# Reading an antibody interface on holo-[acyl-carrier-protein] synthase

The target is holo-[acyl-carrier-protein] synthase from the Patescibacteria group. Enzymes of this family activate acyl carrier protein by attaching a phosphopantetheine arm.

Target sequence: MNKLKGVGIDIVDVSRFEKFNSKISDPFLKKVFFEKELGYCFSFKNPAPHLAGTFSAKEAVSKALGVKLFPFSEIEIRHGKDGEPVAFHKGKKISVNISITHTDTVAAAIAVA

The binder is an antibody Fv, with a heavy and a light variable domain.

Starting design: VH: EVQLQESGPSLVKPSQTLSLTCSVTGDSIENGDWSWIRKFPGNKLEYMGYIYDDDDTYYHPSLKSRISITRDTSKNQHYLQLSSVTTEDTATYYCANLDDFYWGEGTLVTVSA VL: DIVLTQSPATLSVTPGDSVSLSCRASQSGFFQIHWYQQKSHESPRLLIKYAYFRSSGIPSRFSGSGSGTDFTLSINSVETEDFGMYFCQQTGQTPSTFGGGTKLEIK

Computed backbone of the complex, before any changes:
Amino acid sequence: MNKLKGVGIDIVDVSRFEKFNSKISDPFLKKVFFEKELGYCFSFKNPAPHLAGTFSAKEAVSKALGVKLFPFSEIEIRHGKDGEPVAFHKGKKISVNISITHTDTVAAAIAVA
Amino acid sequence: EVQLQESGPSLVKPSQTLSLTCSVTGDSIENGDWSWIRKFPGNKLEYMGYIYDDDDTYYHPSLKSRISITRDTSKNQHYLQLSSVTTEDTATYYCANLDDFYWGEGTLVTVSA
Amino acid sequence: DIVLTQSPATLSVTPGDSVSLSCRASQSGFFQIHWYQQKSHESPRLLIKYAYFRSSGIPSRFSGSGSGTDFTLSINSVETEDFGMYFCQQTGQTPSTFGGGTKLEIK
Repeated sequence: MNKLKGVGIDIVDVSRFEKFNSKISDPFLKKVFFEKELGYCFSFKNPAPHLAGTFSAKEAVSKALGVKLFPFSEIEIRHGKDGEPVAFHKGKKISVNISITHTDTVAAAIAVA
Repeated sequence: EVQLQESGPSLVKPSQTLSLTCSVTGDSIENGDWSWIRKFPGNKLEYMGYIYDDDDTYYHPSLKSRISITRDTSKNQHYLQLSSVTTEDTATYYCANLDDFYWGEGTLVTVSA
Repeated sequence: DIVLTQSPATLSVTPGDSVSLSCRASQSGFFQIHWYQQKSHESPRLLIKYAYFRSSGIPSRFSGSGSGTDFTLSINSVETEDFGMYFCQQTGQTPSTFGGGTKLEIK
């Protein structure tokens, strides 16, 4: 019998990331995101919704795991070949299901452990 | 530390099949994109193909009829076979994981009568 | 396929000069650009990943910039160990592709 370990949800304003749209090397971004995450986000014309979505996913995964992993330093969000979000810790895939969505103004993510 | 090492013959005769082994230590090849790349004498690099999760493969169209990439996860090895070689297949062959920037040391294969 | 066009093909300089190497993608898309140095008989050495980030151990005289279809590797004050081949690579679009290279040589 498989038991759910937790559910995490996070929502964030896209506007918090709009000042970084041309600043991939900004010290704040490097503190919050892994290089691979920044590479993904800045491949889009408008990185801000994707930065917000990635931020929300890292927070959601941390909450789903009972805050056993710190979102910014220990959870990395990657994307599979179909674009699906996948969480990693120290190069190893974490068993959580993630969905990310955004509008022009809001990003949200849910994680189910 | 992840390390990739190519092995196989350095000399192959025209019309034969070139067979190379990539041995990986420090990471499992069960997941991820494990690729072969070659560099021709004129310094041109060519992406040949990959093997991915569940033995999903991609072969560059220019090689599709001649190339096979396989793996043995119990040995943590993946393999390149290139059939019907000609002198134009003389190159240095690399195995790599390009998403994590792991490269083998390369092995020069000369196709000569 | 995304075609990467590097220019110039050869760049002849004196140590101490500052240079810029160009990599132009045939189309925009969801891909990332990486820069490598390769010397004779060696594996490619990663310099810059994701257009901007220096790899571990790479001197600060190397930097990357660009977006969309136009990307640049800059070397401020070229040193004698910098001579060799430079390649750009895209990942994210299958197949991964490489530029034709720029040879940096001593004048």

Numbering is sequential along each chain and follows no antibody scheme. Binder residues are marked heavy or light, and all others belong to the target.

The site centers on a helix bearing E35, K36, L38, G39, F42 and S43. Nearby are K30, the loop from S22 to S25, and the loop residues F44, K45 and K81. At the start, the light chain covers the helix and I24, while the heavy chain reaches K36 and K81.

All structures and effects on binding here come from modeling, and none has been tested by experiment. Each variant is compared with its parent, the best design up to that point.

## CDR-L2 and the loop at I24

Light F53 packs against I24, K30, E35 and L38. Is the light F53L variant predicted to improve on the parent?

No, the two are roughly equal, and the parent stays. Light L53 reaches only I24, while light F30 picks up Y40 and S43. Those gains may offset the reduced reach of leucine, or the ring's wider contacts may contribute little.

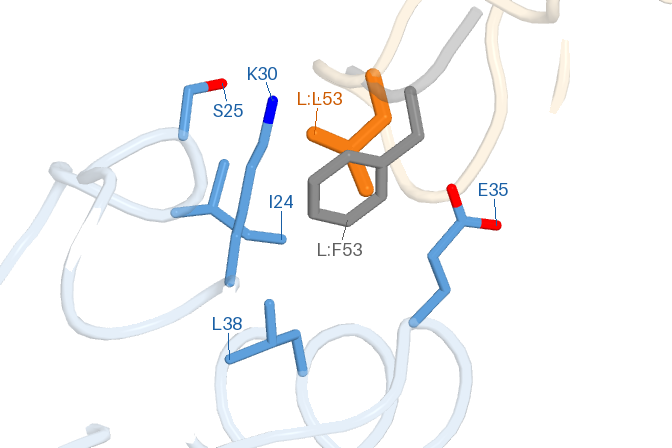
Light F53L near target I24, K30, E35 and L38, with the old side chain in gray, the new one in orange and the target's residues in blue. Only one of the repeated predictions is pictured each time, with dashes for its possible hydrogen bonds; a bond that most other predictions lack is treated as absent in the text.

Next door, light Y52 rests on I24. Does light Y52E favor or disfavor binding in the model?

It favors predicted binding, and this variant becomes the parent. Light E52 still packs on I24 and adds a hydrogen bond to S25. Light F30 gains Y40 and S43, and light Q32 bonds to the backbone of F42, although heavy D99 loses its backbone hydrogen bond to K36. Glutamate plausibly suits this spot because its methylene groups can lie against isoleucine while its carboxylate accepts a hydrogen bond.

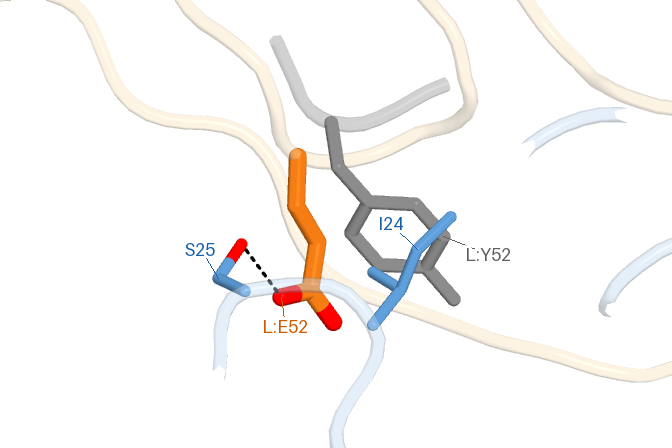
Light Y52E beside target I24 and S25.

## CDR-L1 at F44 and CDR-H2 at K81

Light F30 now lies against Y40, S43 and F44 at the end of the helix. Should we expect light F30R to leave binding intact or change it?

Predicted binding is left about intact, and the mutation is not kept. Light R30 holds on to F44 but gives up Y40 and S43. Arginine's long chain and flat guanidinium group can also pack against a ring, which may be enough here.

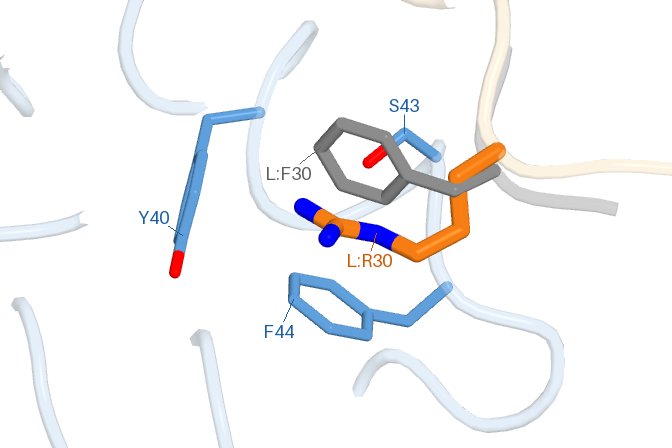
Light F30R with target Y40, S43 and F44.

Heavy Y52, in CDR-H2, packs against K81. With heavy Y52K, does the modeled binder become less sticky toward the target?

Yes, it is predicted to be much less sticky, so the parent stands. Heavy K52 hardly meets K81, which also loses its salt bridge with heavy D33 and its packing with heavy Y50. Light Q32 shifts its hydrogen bond from the backbone of F42 to that of G39. The likely trouble is that a flat surface for the target's lysine has been replaced by a like charge.

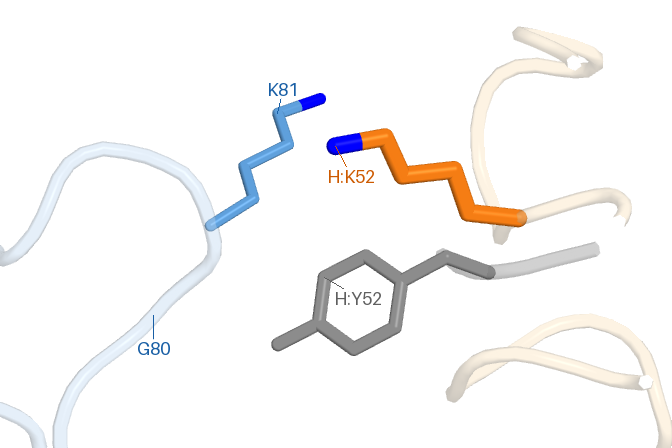
Heavy Y52K next to target G80 and K81.

## The light chain around the helix

Light F31 grazes S43, the framework residue light K49 forms a salt bridge with E35, and light Y50 in CDR-L2 covers E35, K36 and G39. Is the combined effect of light F31Y, K49R and Y50F on predicted affinity positive, negative or null?

It is negative, and none of the three is carried forward. Each new residue keeps its predecessor's contacts. Light Q32 loses its bond to the F42 backbone, yet heavy D33 gains packing on K81, heavy D53 pairs with K93, and heavy D99 regains its bond to K36. These contacts do not readily explain the decline, and this variant cannot single out a culprit.

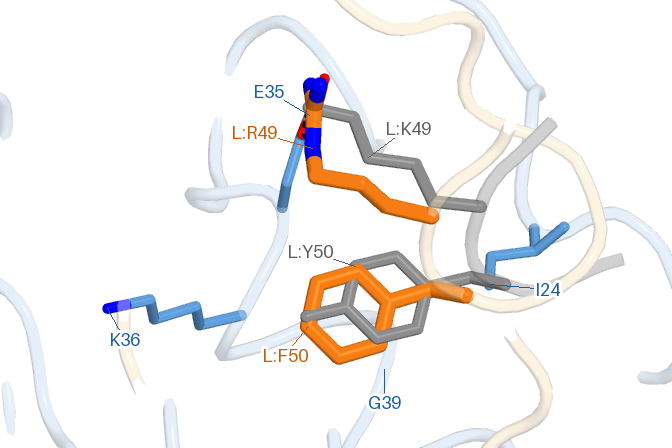
Light Y50F and K49R near target E35, K36 and G39.

Light Q93, in CDR-L3, has no lasting contact with the target. Is light Q93T predicted to weaken the interaction?

No, the modeled interaction tightens, and this variant is the new parent. Light T93 has no lasting contact either, so the contacts offer no explanation. A short, branched side chain might influence the loop's shape, but that is conjecture.

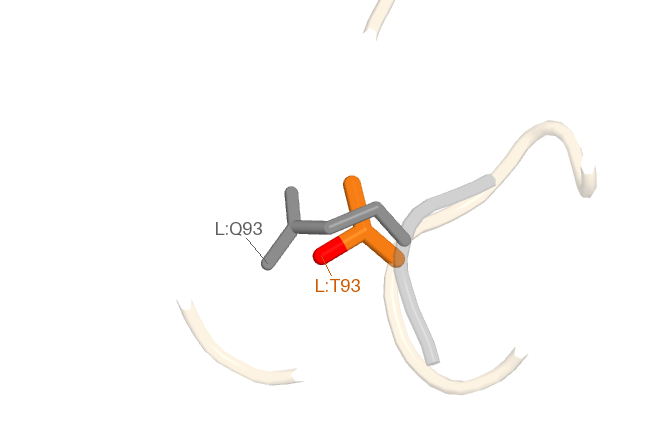
Light Q93T, with no target residue close enough to be drawn.

Light E52 packs on I24 and hydrogen-bonds to S25. Is light E52Y, which restores the starting residue, a predicted improvement?

No, it is a large step backward, and glutamate stays. Tyrosine keeps I24 but loses the bond to S25. Light F53 also leaves S25, light F30 leaves S43, and light Q32 loses its bond to the F42 backbone. This agrees with the earlier forward mutation and suggests that the glutamate helps seat the surrounding light chain.

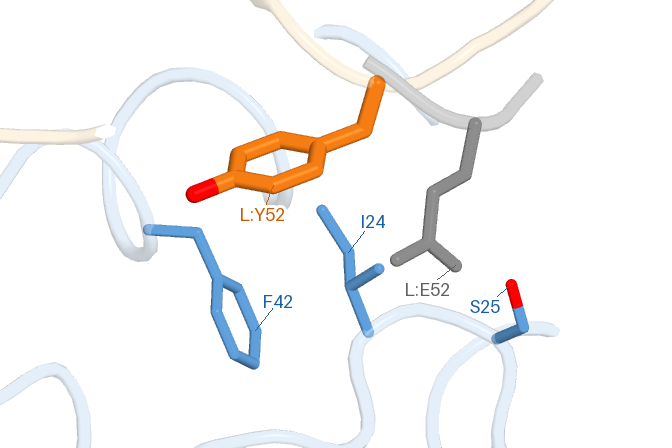
Light E52Y among target I24, S25 and F42.

Light Y50 lies along the helix at E35, K36 and G39. Does light Y50K favor or disfavor predicted binding?

It strongly disfavors it in the model, and the parent is retained. The variant has no reliably predicted pose, so its contacts cannot be read. Glycine leaves a flat patch on a helix that a ring can cover closely. Lysine probably covers it poorly, and it also brings positive charge near K36.

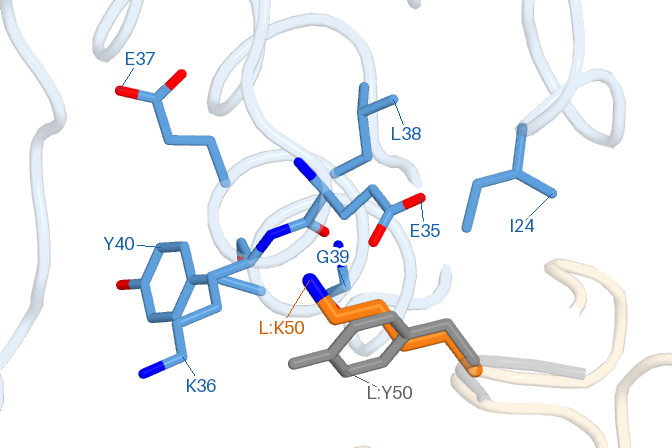
Light Y50K laid onto the parent's pose, with target E35, K36, L38 and G39.

Light E52 has both a nonpolar partner, I24, and a polar one, S25. Should we expect light E52L to preserve binding or change it?

The prediction is a large change for the worse, and the mutation is dropped. Light L52 packs on I24 and F42, but the S25 bond is gone and the pose shifts. Light F30 loses S43, and light Q32 loses both G39 and the F42 backbone. Since tyrosine and leucine each reach I24 and each fare worse than glutamate, the carboxylate appears to matter more than added hydrophobic surface.

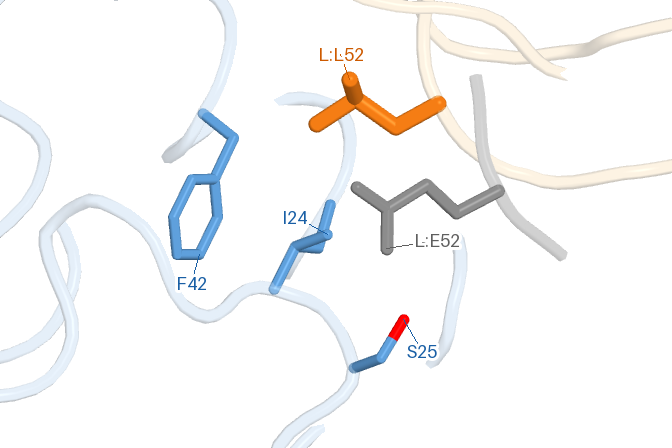
Light E52L with target I24, S25 and F42.

## Contacts at K81, S43 and K36

Heavy Y52 offers its ring to K81. With heavy Y52R, is the binder predicted to become less sticky?

Yes, the modeled binder is less sticky, and tyrosine remains. Heavy R52 still packs on K81, but the heavy D33 salt bridge and heavy Y50 packing disappear, as they do with lysine. Both results point to positive charge being unwelcome beside K81. Arginine's retained packing may explain its milder penalty.

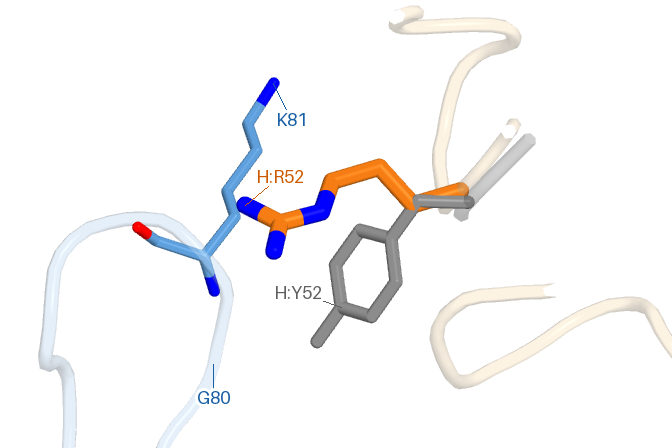
Heavy Y52R beside target G80 and K81.

Light F31 only brushes S43. Is the predicted effect of light F31Y alone positive, negative or null?

It is essentially null, and the parent is unchanged. Light Y31 brushes S43 just as lightly, and its hydroxyl finds no target partner. This suggests that the earlier triple variant suffers from light K49R, light Y50F or the combination, though the parent has since acquired light Q93T.

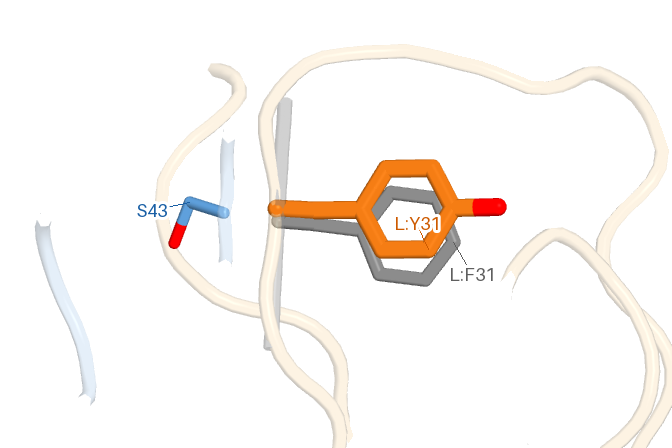
Light F31Y near target S43.

Heavy Y52 packs on K81, while in CDR-H3 heavy D99 skims K36 and heavy D100 forms a salt bridge with it. Are heavy Y52L, D99E and D100Y together predicted to weaken the interaction?

Yes, they weaken the modeled interaction greatly, and all are discarded. No dependable pose emerges. Removing both the ring at K81 and the salt-bridging aspartate at K36 could undermine the heavy chain's hold, but the individual contributions are unknown.

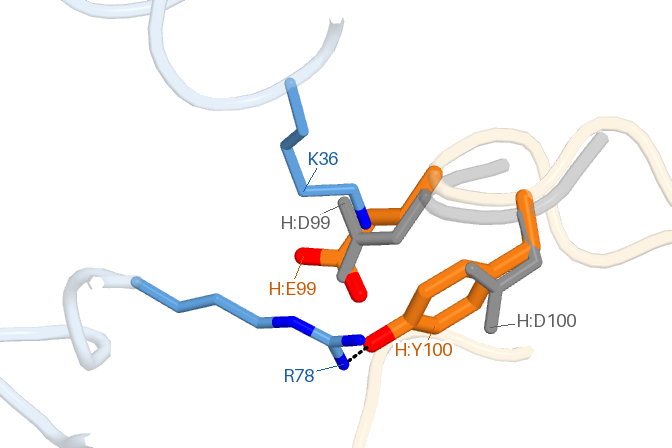
Heavy D100Y and D99E near target K36 and R78.

## CDR-L1 and its neighbors

Light F30 packs on Y40, S43 and F44, light F31 grazes S43, and light G92 in CDR-L3 makes no steady contact. Is the variant with light F30R, F31Y and G92Q predicted to improve on the parent?

Yes, it is a predicted improvement and takes over as parent. Light R30 packs on S43 and K45. Light Y31 now lies against I24 and F42 and hydrogen-bonds to the backbone of S22, while light Q92 bonds to the backbone of S43. Light Q32 trades its G39 packing and F42 bond for a bond to the G39 backbone, and light Y50 loses E35.

Light F30R and F31Y are each neutral alone in earlier parents, so it is tempting to credit the glutamine, whose amide suits an exposed backbone. But light G92Q is never tested alone, and the gain may depend on the mutations acting together.

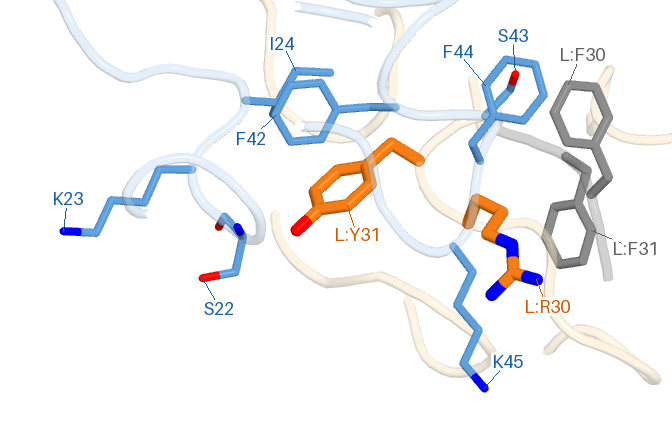
Light F30R and F31Y, with the old binder laid onto the new pose, among target S22, I24, F42, S43, F44 and K45.

Light Y31 packs on I24 and F42 and bonds to the S22 backbone. Does light Y31F favor or disfavor binding in the model?

It does neither appreciably to predicted binding, so tyrosine is kept. Light F31 loses the hydrogen bond but packs on S22, I24 and F42, and heavy D99 recovers its backbone bond to K36. The hydroxyl seems dispensable when the ring remains.

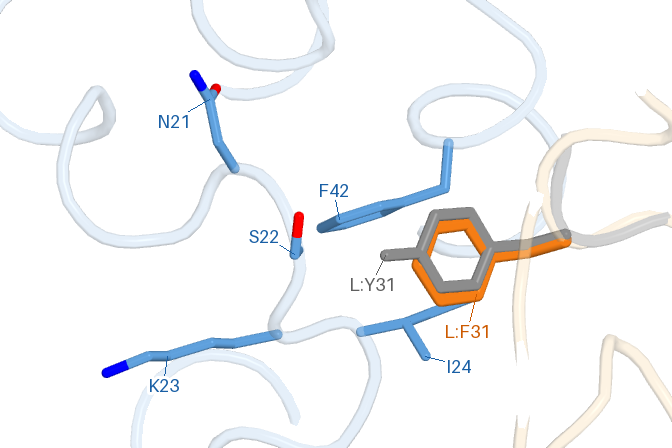
Light Y31F with target S22, I24 and F42.

Heavy Y50 has only a glancing contact with K81, light Y31 meets S22, I24 and F42, and light F53 spans I24, S25, K30, E35 and L38. Should we expect heavy Y50S, light Y31S and light F53S together to leave binding intact or change it?

Predicted binding changes greatly for the worse, and the parent stands. The model settles on no trustworthy pose. Serine is probably too small to replace the packing of these rings, particularly around I24, but no single mutation can be blamed.

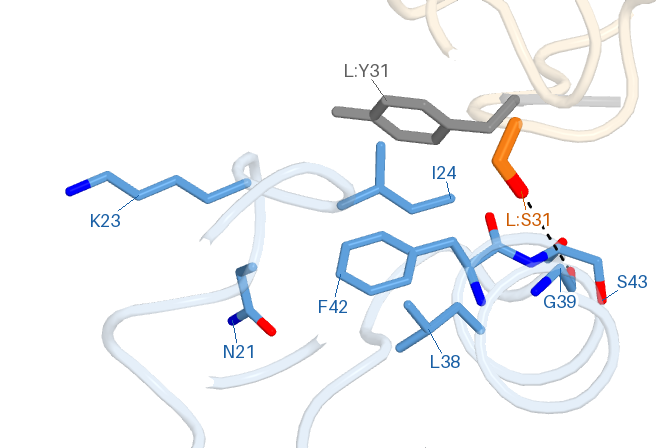
Light Y31S near target I24, L38, F42 and S43.

## What the target wants from a binder

The best design overall carries light F30R, F31Y, Y52E, G92Q and Q93T, with the heavy chain unchanged. It is predicted to bind far better than the starting design, and its interface is modeled with confidence.

Best design: VH: EVQLQESGPSLVKPSQTLSLTCSVTGDSIENGDWSWIRKFPGNKLEYMGYIYDDDDTYYHPSLKSRISITRDTSKNQHYLQLSSVTTEDTATYYCANLDDFYWGEGTLVTVSA VL: DIVLTQSPATLSVTPGDSVSLSCRASQSGRYQIHWYQQKSHESPRLLIKYAEFRSSGIPSRFSGSGSGTDFTLSINSVETEDFGMYFCQQTQTTPSTFGGGTKLEIK

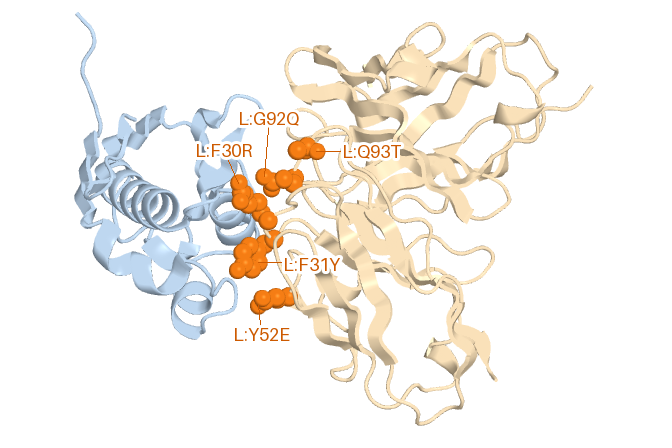
The whole complex, with the target in pale blue, the binder in pale orange and the side chains that differ from the start as orange spheres.

The predictions most clearly favor glutamate at light 52, where it packs on I24 and bonds to S25. They also favor tyrosine over positively charged residues at light 50, above G39, and at heavy 52, which in the best design packs on G80 and K81 and bonds to the K81 backbone.

Around I24, either tyrosine or phenylalanine serves at light 31, and light 53 tolerates leucine in place of phenylalanine in the starting design. The salt bridges from light K49 to E35 and from heavy D100 to K36 persist, though neither is tested alone. Light Q32 and Q92 hydrogen-bond to the helix backbone at G39 and S43. Light R30 and Q92 are favored as part of a combination with light Y31, and light T93 helps for reasons the contacts leave open.

The predictions argue against tyrosine or leucine at light 52, lysine at light 50, and lysine or arginine at heavy 52. They also discourage shrinking several interface rings at once, or replacing the heavy chain's partners for K36 and K81 together.